# Side-chain substitutions in a minibinder against a plant oxidase domain

The target is the FAD-binding FR-type domain of probable respiratory burst oxidase homolog protein I from Arabidopsis thaliana.

Target sequence: SRLYTVEICKVVIYPGNVVVLRMSKPTSFDYKSGQYVFVQCPSVSKFEWHPFSITSSPGDDYLSIHIRQRGDWTEGIKKAFSVVCHAPEAGKSGLLRADVPNQRSFPELLIDGPYGAPAQD

Starting minibinder sequence: DEEALSDELFPRSVRAYELLDAGDPEGADIFRAVERRLERLPDTESFRQIREIVREGLAFAADMAAAAQ

Co-folded model of the target and the binder:
């Protein structure tokens, strides 16, 4: 199966209700620019899978996706991840964020993929 | 088309914000480039979201520049 459980490394909540997630890249996960994954977050829904473009580069040692507000599931994602974010740090932007070092409360995330045609390049 | 442009401009805007958070002023230049691309685009939900990111990002860049004085 191409199903992976991933560890979240970083969360940032951007204006416009957009959640940016950075996660560990599974060792066997190999993709090309322009591909996407299906994502499930069991604490938000045990059944729903939604597709998101991979926004990291294939050579990065992490994966990232951008989850734009589109409906109830993405609202649930924003709520679930916002709960683990902390106050802005001095010298940084005012965005809510959380980094991996001591965080055990990140919602669990599953990915299925990669899917899609690679970008031309 | 709207989806393709959003998929191009959205990651660029997030990247620009990340650069500013790291103290790299190049993020502001990227935001200005994205802003120029958005000037002629319709006011759809996706482009509005990107405009919000750009607006807040450029405000942050201005605050950083002022603090460096």
């Amino acid at each position: 199966s191409r199903l992976y459980t991933v560890e979240i490394c970083k969360v940032v909540i951007y204006p416009g209700n957009v959640v940016v997630l950075r996660m560990s890249k599974p060792t066997s996960f190999d993709y090309k620019s322009g591909q996407y994954v299906f994502v499930q977050c069991p604490s938000v829904s045990k059944f729903e899978w939604h597709p998101f473009s991979i926004t990291s580069s294939p050579g990065d040692d992490y994966l990232s996706i951008h989850i734009r507000q589109r409906g109830d599931w993405t609202e649930g994602i924003k709520k679930a991840f916002s709960v683990v974010c902390h106050a802005p740090e001095a010298g940084k932007s005012g965005l809510l964020r959380a980094d991996v070092p001591n965080q055990r409360s990140f919602p669990e995330l599953l990915i299925d993929g990669p899917y899609g045609a690679p970008a031309q390049d | 088309d709207e989806e393709a442009l959003s998929d191009e401009l959205f990651p660029r805007s997030v990247r620009a914000y990340e650069l500013l958070d790291a103290g790299d002023p190049e993020g502001a230049d990227i935001f200005r480039a994205v802003e120029r691309r958005l000037e002629r685009l319709p006011d759809t939900e996706s482009f509005r979201q990107i405009r919000e990111i750009v607006r807040e990002g450029l405000a942050f860049a201005a605050d950083m520049a002022a603090a460096a004085q």

All structures and binding outcomes described here are computed predictions, not measurements.

## Round 1: Phenylalanine in place of Tyr17

There is reason to expect that phenylalanine in place of Tyr17 makes binding neither stronger nor weaker. On the binder's first helix, tyrosine lies against the target's Tyr14, Ser93 and Leu95. Phenylalanine loses only the Ser93 contact, suggesting that the ring matters more than its hydroxyl in this pose. The starting design remains the running best.

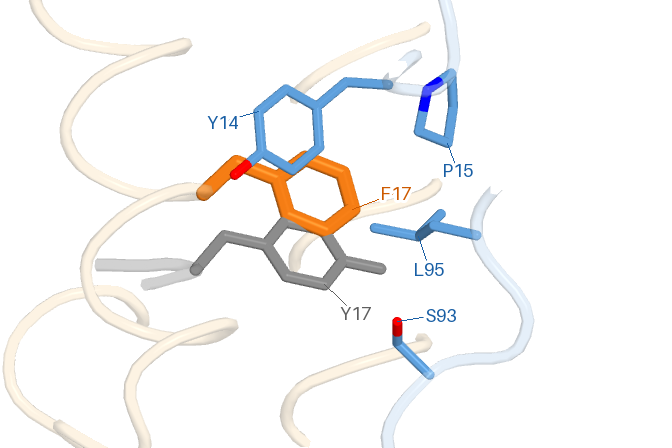
Phenylalanine (orange) in place of Tyr17 (gray), with target residues Tyr14, Pro15, Ser93 and Leu95 in blue. The close-ups each come from a single predicted structure, whose polar contacts are dashed; the text goes by what most predictions agree on, which may be fewer bonds.

## Round 2: Lysine in place of Glu52

Should the binder carry lysine in place of Glu52, its affinity is predicted to hold steady. The glutamate, on the third helix, hydrogen-bonds to the backbone of target Gly16, whereas lysine rests against neighboring Pro15. One contact may compensate for the other despite the reversed charge. Glu52 stays.

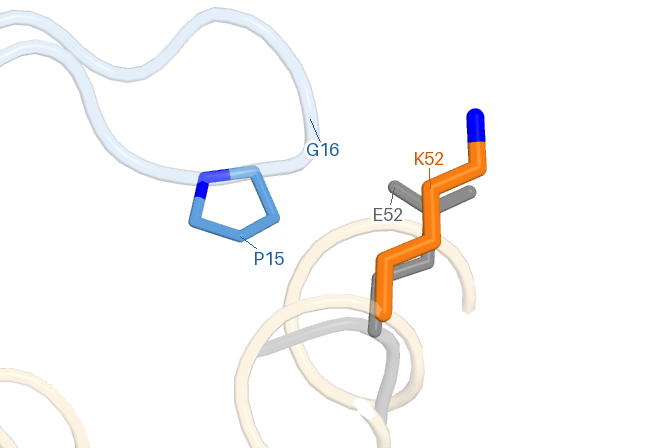
Lysine in place of Glu52, beside target Pro15 and Gly16.

## Round 3: Glutamine in place of Glu18

The predicted effect of glutamine in place of Glu18 on binding is negative. This first-helix glutamate only grazes target Tyr14 and Arg22, and glutamine grazes Tyr14 and Val20. Such faint contacts explain little, although removing the charge may cost a longer-range attraction to the arginine. Glu18 is retained.

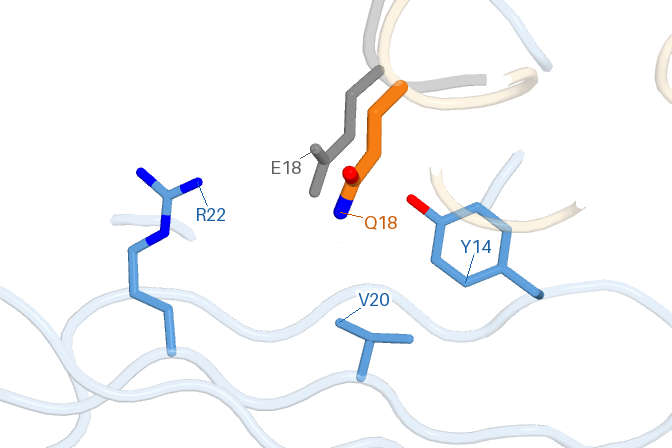
Glutamine in place of Glu18, with target Tyr14, Val20 and Arg22.

## Round 4: Serine in place of Phe60

Serine in place of Phe60 is evaluated next, and the resulting binder is modelled as about as tight as the running best. The third-helix ring lies against target Lys92 and Ser93, while serine scarcely reaches Ser93. Binder Val14 also loses target Val20, but new contacts may compensate: binder Met64 meets target Lys92, and binder Glu3 pairs with target Arg68. Phe60 stays.

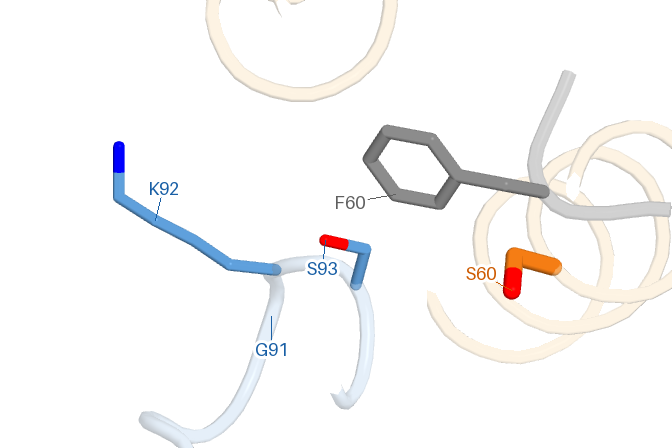
Serine in place of Phe60, near target Gly91, Lys92 and Ser93.

## Round 5: Leucine in place of Asp7

There is reason to expect that leucine in place of Asp7 leaves binding much as it is. The first-helix aspartate forms a salt bridge with target Arg68, whereas leucine merely brushes target Ser53. Binder Glu3 takes up a bridge to the same arginine, so a nearby carboxylate can apparently stand in. The substitution is not kept.

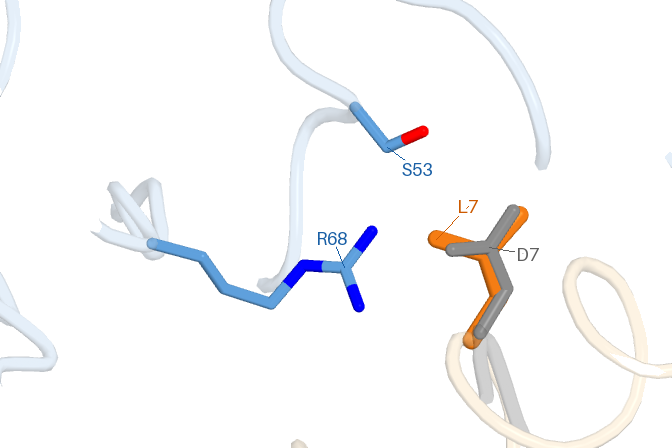
Leucine in place of Asp7, with target Ser53 and Arg68.

## Round 6: Asparagine in place of Val14

Should the binder carry asparagine in place of Val14, its predicted affinity falls steeply. From the first helix, valine nestles against Tyr14, Val20 and His66 on the target's strands. The variant cannot be placed reliably, so its contacts are unknown. An amide here would probably shed water without finding replacement hydrogen bonds. Val14 stays.

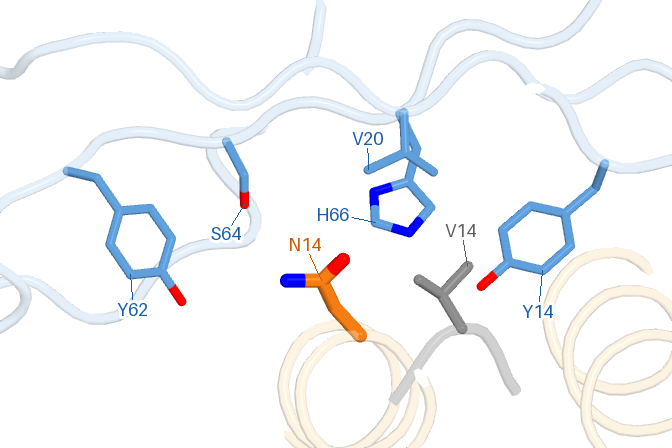
Asparagine in place of Val14, with target residues including Tyr14, Val20 and His66.

## Round 7: Asparagine in place of Phe10

The computed effect of asparagine in place of Phe10 on binding is strongly negative. One turn from binder Val14, the ring covers target Val18, His66 and Arg68. No dependable bound arrangement emerges with asparagine, which is probably too small and polar to replace that broad surface. Phe10 is retained.

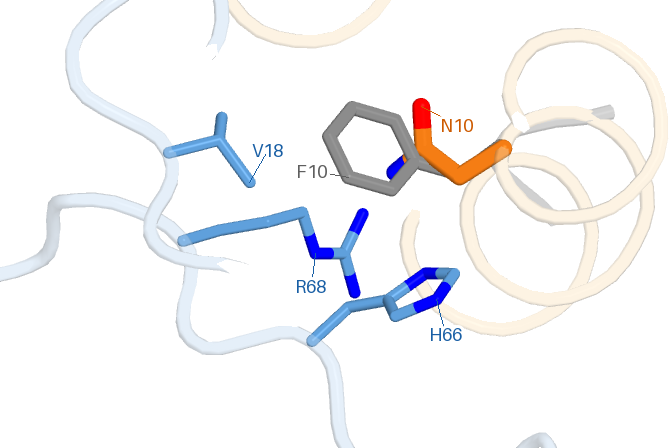
Asparagine in place of Phe10, overlaid on the earlier design's pose, with target Val18, His66 and Arg68.

## Round 8: Histidine in place of Glu45

With histidine in place of Glu45 under evaluation, the binder is predicted to hold about as tightly as the running best. The third-helix glutamate hardly reaches target Gln69, while histidine hydrogen-bonds to its backbone. Binder Glu3 also gains salt bridges to target Arg68 and Arg70. These additions bring no evident benefit, perhaps because water competes for the same groups. Glu45 stays.

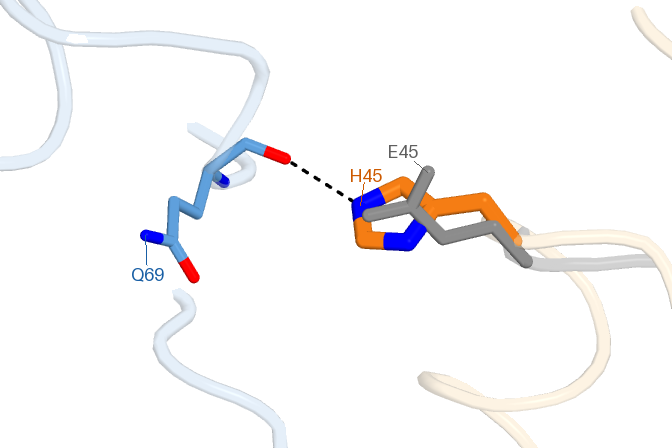
Histidine in place of Glu45, beside target Gln69.

## Round 9: Tyrosine in place of Asp21

There is reason to expect that tyrosine in place of Asp21 makes binding much weaker. This first-helix aspartate forms a salt bridge with target Arg97 and hydrogen-bonds to the side chain and backbone of target Ser93, while its own backbone bonds to target Lys92. The variant has no trustworthy pose. A bulky, neutral ring seems a poor replacement for a carboxylate in this polar network, and it is set aside.

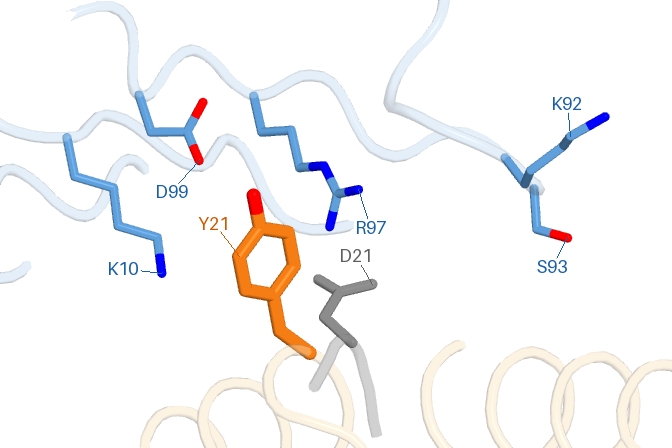
Tyrosine in place of Asp21, with target residues including Lys92, Ser93 and Arg97.

## Round 10: Phenylalanine in place of Ser6

Should the binder carry phenylalanine in place of Ser6, its affinity is expected to stay level. The first-helix serine skims target Arg68, and the new ring settles against it. Meanwhile, binder Phe10 trades Arg68 for target Val20, and binder Glu3 pairs with target Arg68 and Arg70. Packing around the arginine appears to be redistributed with little net gain. Ser6 stays.

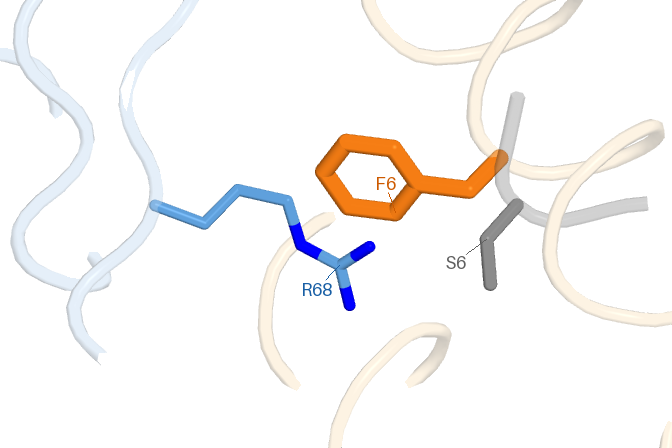
Phenylalanine in place of Ser6, beside target Arg68.

## Round 11: Leucine in place of Ile50

The predicted effect of leucine in place of Ile50 on binding is positive. Isoleucine, on the third helix, makes no lasting contact with the target. Leucine, which branches farther from the backbone, lies against target Arg68.

The whole pose also shifts. Binder Tyr17 leaves target Ser93 and hydrogen-bonds to the backbone of target Pro15. Binder Asp21 gains packing and a hydrogen bond with target Tyr14, while binder Val14 loses target Tyr14 and Val20. The benefit may therefore owe as much to reseating as to the new local contact. This variant becomes the running best.

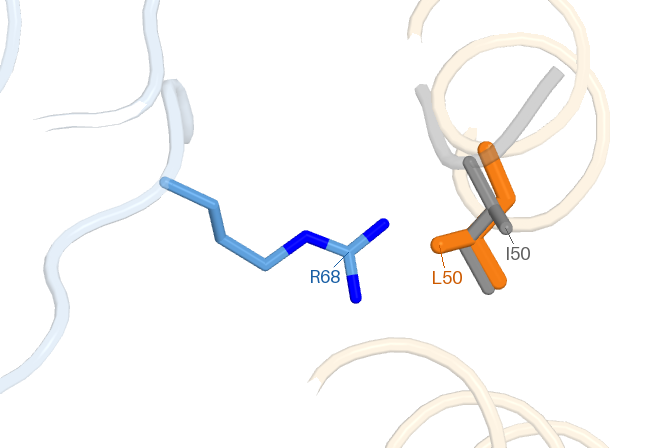
Leucine in place of Ile50, with target Arg68 and the old binder overlaid on the new pose.

## Round 12: Tryptophan in place of Phe10

Tryptophan in place of Phe10 is evaluated, and the result is predicted to be a far looser binder than the running best. Phenylalanine still sits against target Val18, His66 and Arg68, but the tryptophan variant cannot be positioned with confidence. Taken with the asparagine result, this suggests that the site selects for size and shape as well as nonpolar character. Phe10 stays.

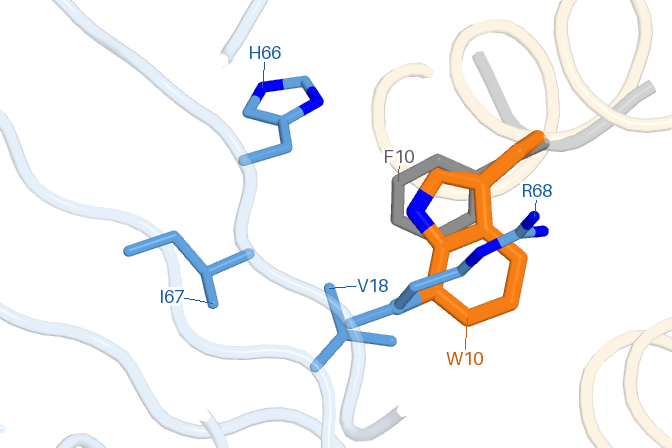
Tryptophan in place of Phe10, with target Val18, His66, Ile67 and Arg68.

## Round 13: Leucine in place of Gln49

There is reason to expect that leucine in place of Gln49 weakens binding greatly. In the shifted pose, this third-helix glutamine hydrogen-bonds to target Arg68 and to the backbone of target Gln69. A leucine side chain can make neither bond, which may be why no reliable complex is obtained. Gln49 is retained.

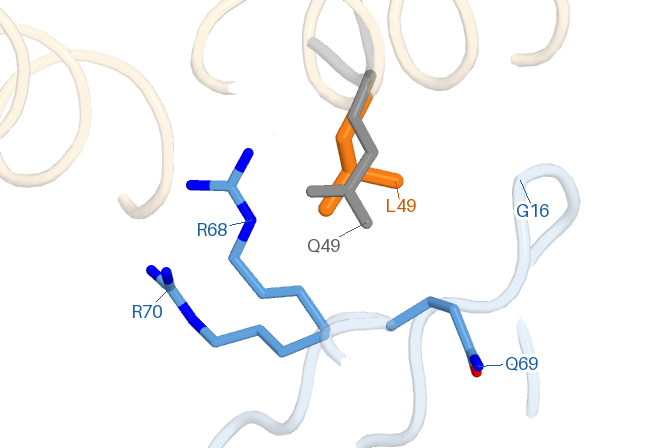
Leucine in place of Gln49, overlaid on the earlier design's pose, with target Gly16, Arg68, Gln69 and Arg70.

## Round 14: Glutamate in place of Asp21

Should the binder carry glutamate in place of Asp21, its affinity is predicted to rise. Both acids lean on target Tyr14, hydrogen-bond to it and form a salt bridge with target Arg97. Elsewhere, binder Ser46 gains a hydrogen bond to target Arg68. The unchanged local partners do not explain the improvement, but the extra methylene may ease the geometry while preserving the charge that tyrosine removes. Glu21 joins Leu50 in the running best.

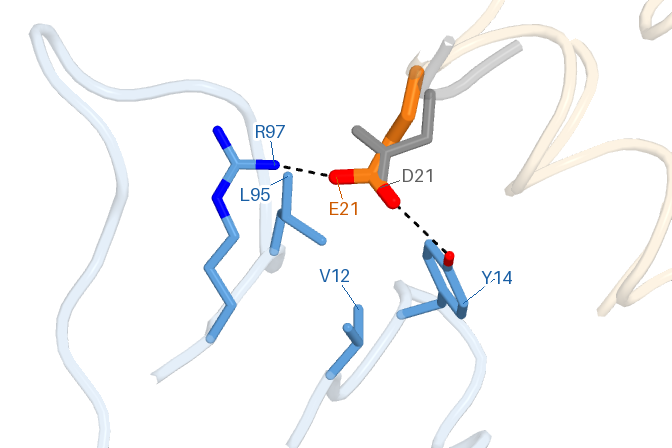
Glutamate in place of Asp21, with target Val12, Tyr14, Leu95 and Arg97.

## Round 15: Glutamate in place of Pro11

The computed effect of glutamate in place of Pro11 on binding is strongly positive. Proline touches target His66 in the starting design but has no persistent contact in the running best. Glutamate lies along His66 and hydrogen-bonds to it, and binder Asp7 regains its salt bridge to target Arg68. Replacing proline also restores a backbone amide hydrogen, which may steady the first helix, though this cannot be separated from the new contacts. Glu11 is carried forward.

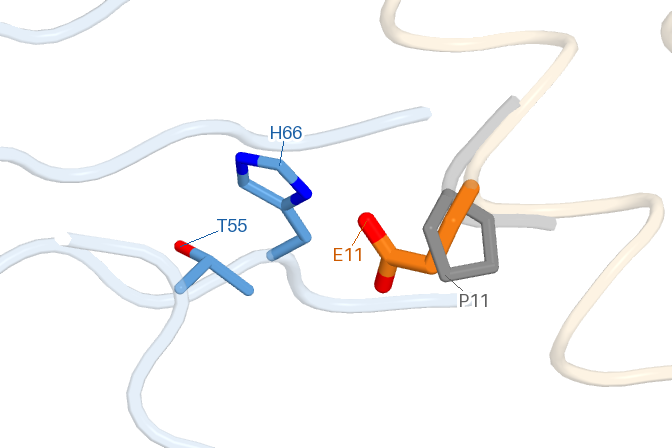
Glutamate in place of Pro11, with target Thr55 and His66.

## Round 16: Lysine in place of Met64

Lysine in place of Met64 comes under evaluation, and modelled binding is about as tight as that of the running best. The third-helix methionine has no regular partner on the target, whereas lysine forms a salt bridge with target Glu89. The attraction may only just repay the cost of ordering and partly dehydrating a flexible side chain. Met64 stays.

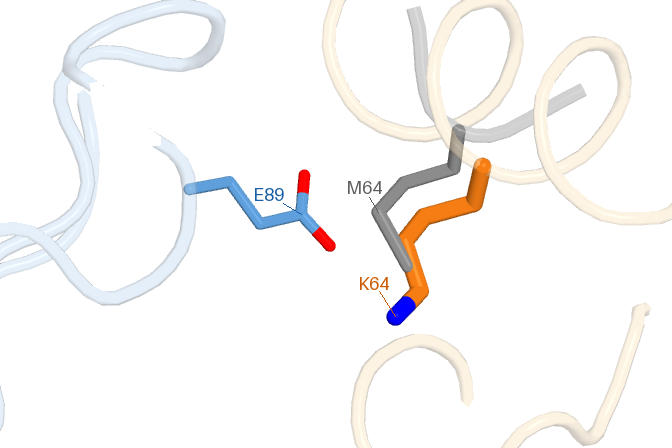
Lysine in place of Met64, beside target Glu89.

## Round 17: Tyrosine in place of Leu50

There is reason to expect that tyrosine in place of Leu50 makes binding far weaker. Tyrosine keeps leucine's packing against target Arg68 and adds a hydrogen bond to it, while binder Phe10 gains target Ile67. However, binder Ser6 and Ser46 lose their hydrogen bonds to Arg68. The larger ring seems to disrupt a network worth more than the contacts it adds. Leu50 is retained.

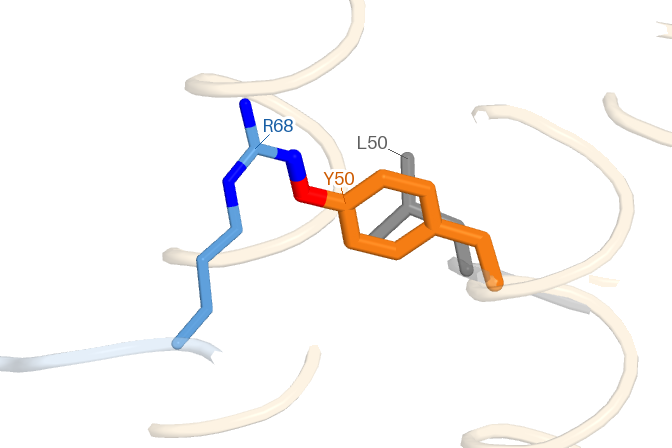
Tyrosine in place of Leu50, beside target Arg68.

## Round 18: Histidine in place of Tyr17

Should the binder carry histidine in place of Tyr17, its expected affinity drops sharply. Tyrosine now rests against target Tyr14 and Pro15 and hydrogen-bonds to the Pro15 backbone. With histidine, the binder's placement is uncertain. The smaller, more polar ring probably cannot match either the packing or the reach. Tyr17 stays.

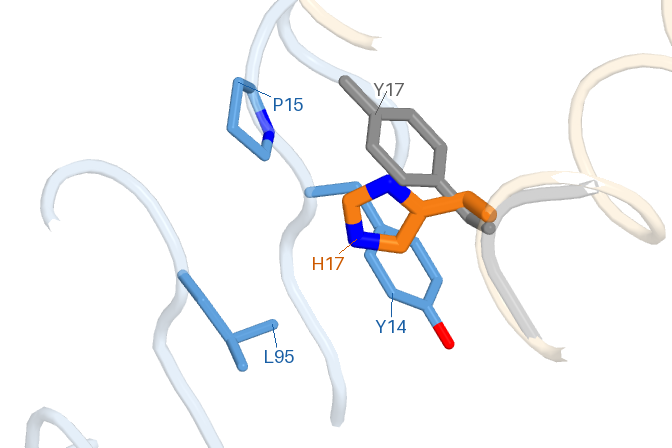
Histidine in place of Tyr17, overlaid on the earlier design's pose, with target Tyr14, Pro15 and Leu95.

## Round 19: Asparagine in place of Val14

The predicted effect of asparagine in place of Val14, now made in the current running best, is again strongly negative. Valine's packing has narrowed to target His66, yet the variant still yields no credible pose. A nonpolar side chain appears to matter in both arrangements, and asparagine's low helix propensity may contribute. Val14 is retained.

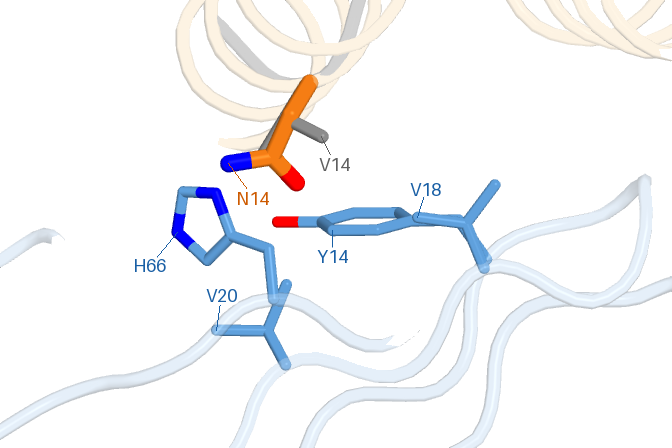
Asparagine in place of Val14, overlaid on the earlier design's pose, with target Tyr14, Val18, Val20 and His66.

## The design with Glu11, Glu21 and Leu50

The best design overall carries leucine in place of Ile50, glutamate in place of Asp21 and glutamate in place of Pro11. It is predicted to bind far better than the starting design, and its interface is modelled with confidence.

Final sequence: DEEALSDELFERSVRAYELLEAGDPEGADIFRAVERRLERLPDTESFRQLREIVREGLAFAADMAAAAQ

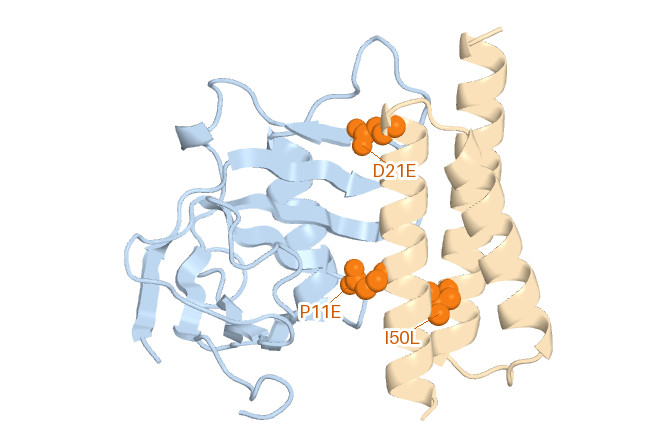
The final complex, with the target pale blue, the binder pale orange and side chains that differ from the start as orange spheres.

## What this target wants from a binder

The predictions favor closely fitted packing along the binder's first helix: phenylalanine at position 10 against target Val18, His66 and Arg68, a compact nonpolar residue such as valine at 14, and tyrosine at 17 against target Tyr14 and Pro15. Phenylalanine is tolerated at 17 in the starting pose but is untested in the shifted one. Around this patch they favor acids, with glutamate at 11 for target His66, at 21 for target Tyr14 and Arg97 and, for less clear reasons, at 18.

Target Arg68 is the other focus. Here the predictions favor leucine at binder position 50, accompanied by hydrogen bonds from binder Gln49 and, by inference, Ser6 and Ser46.

They disfavor asparagine at binder positions 10 and 14, histidine at 17, leucine at 49, and oversized rings at 10, 21 and 50. The substitutions tried at 6, 7, 45, 52, 60 and 64 change predicted binding little, even when they add contacts, so an extra bond appears to count for less than preserving the central fit.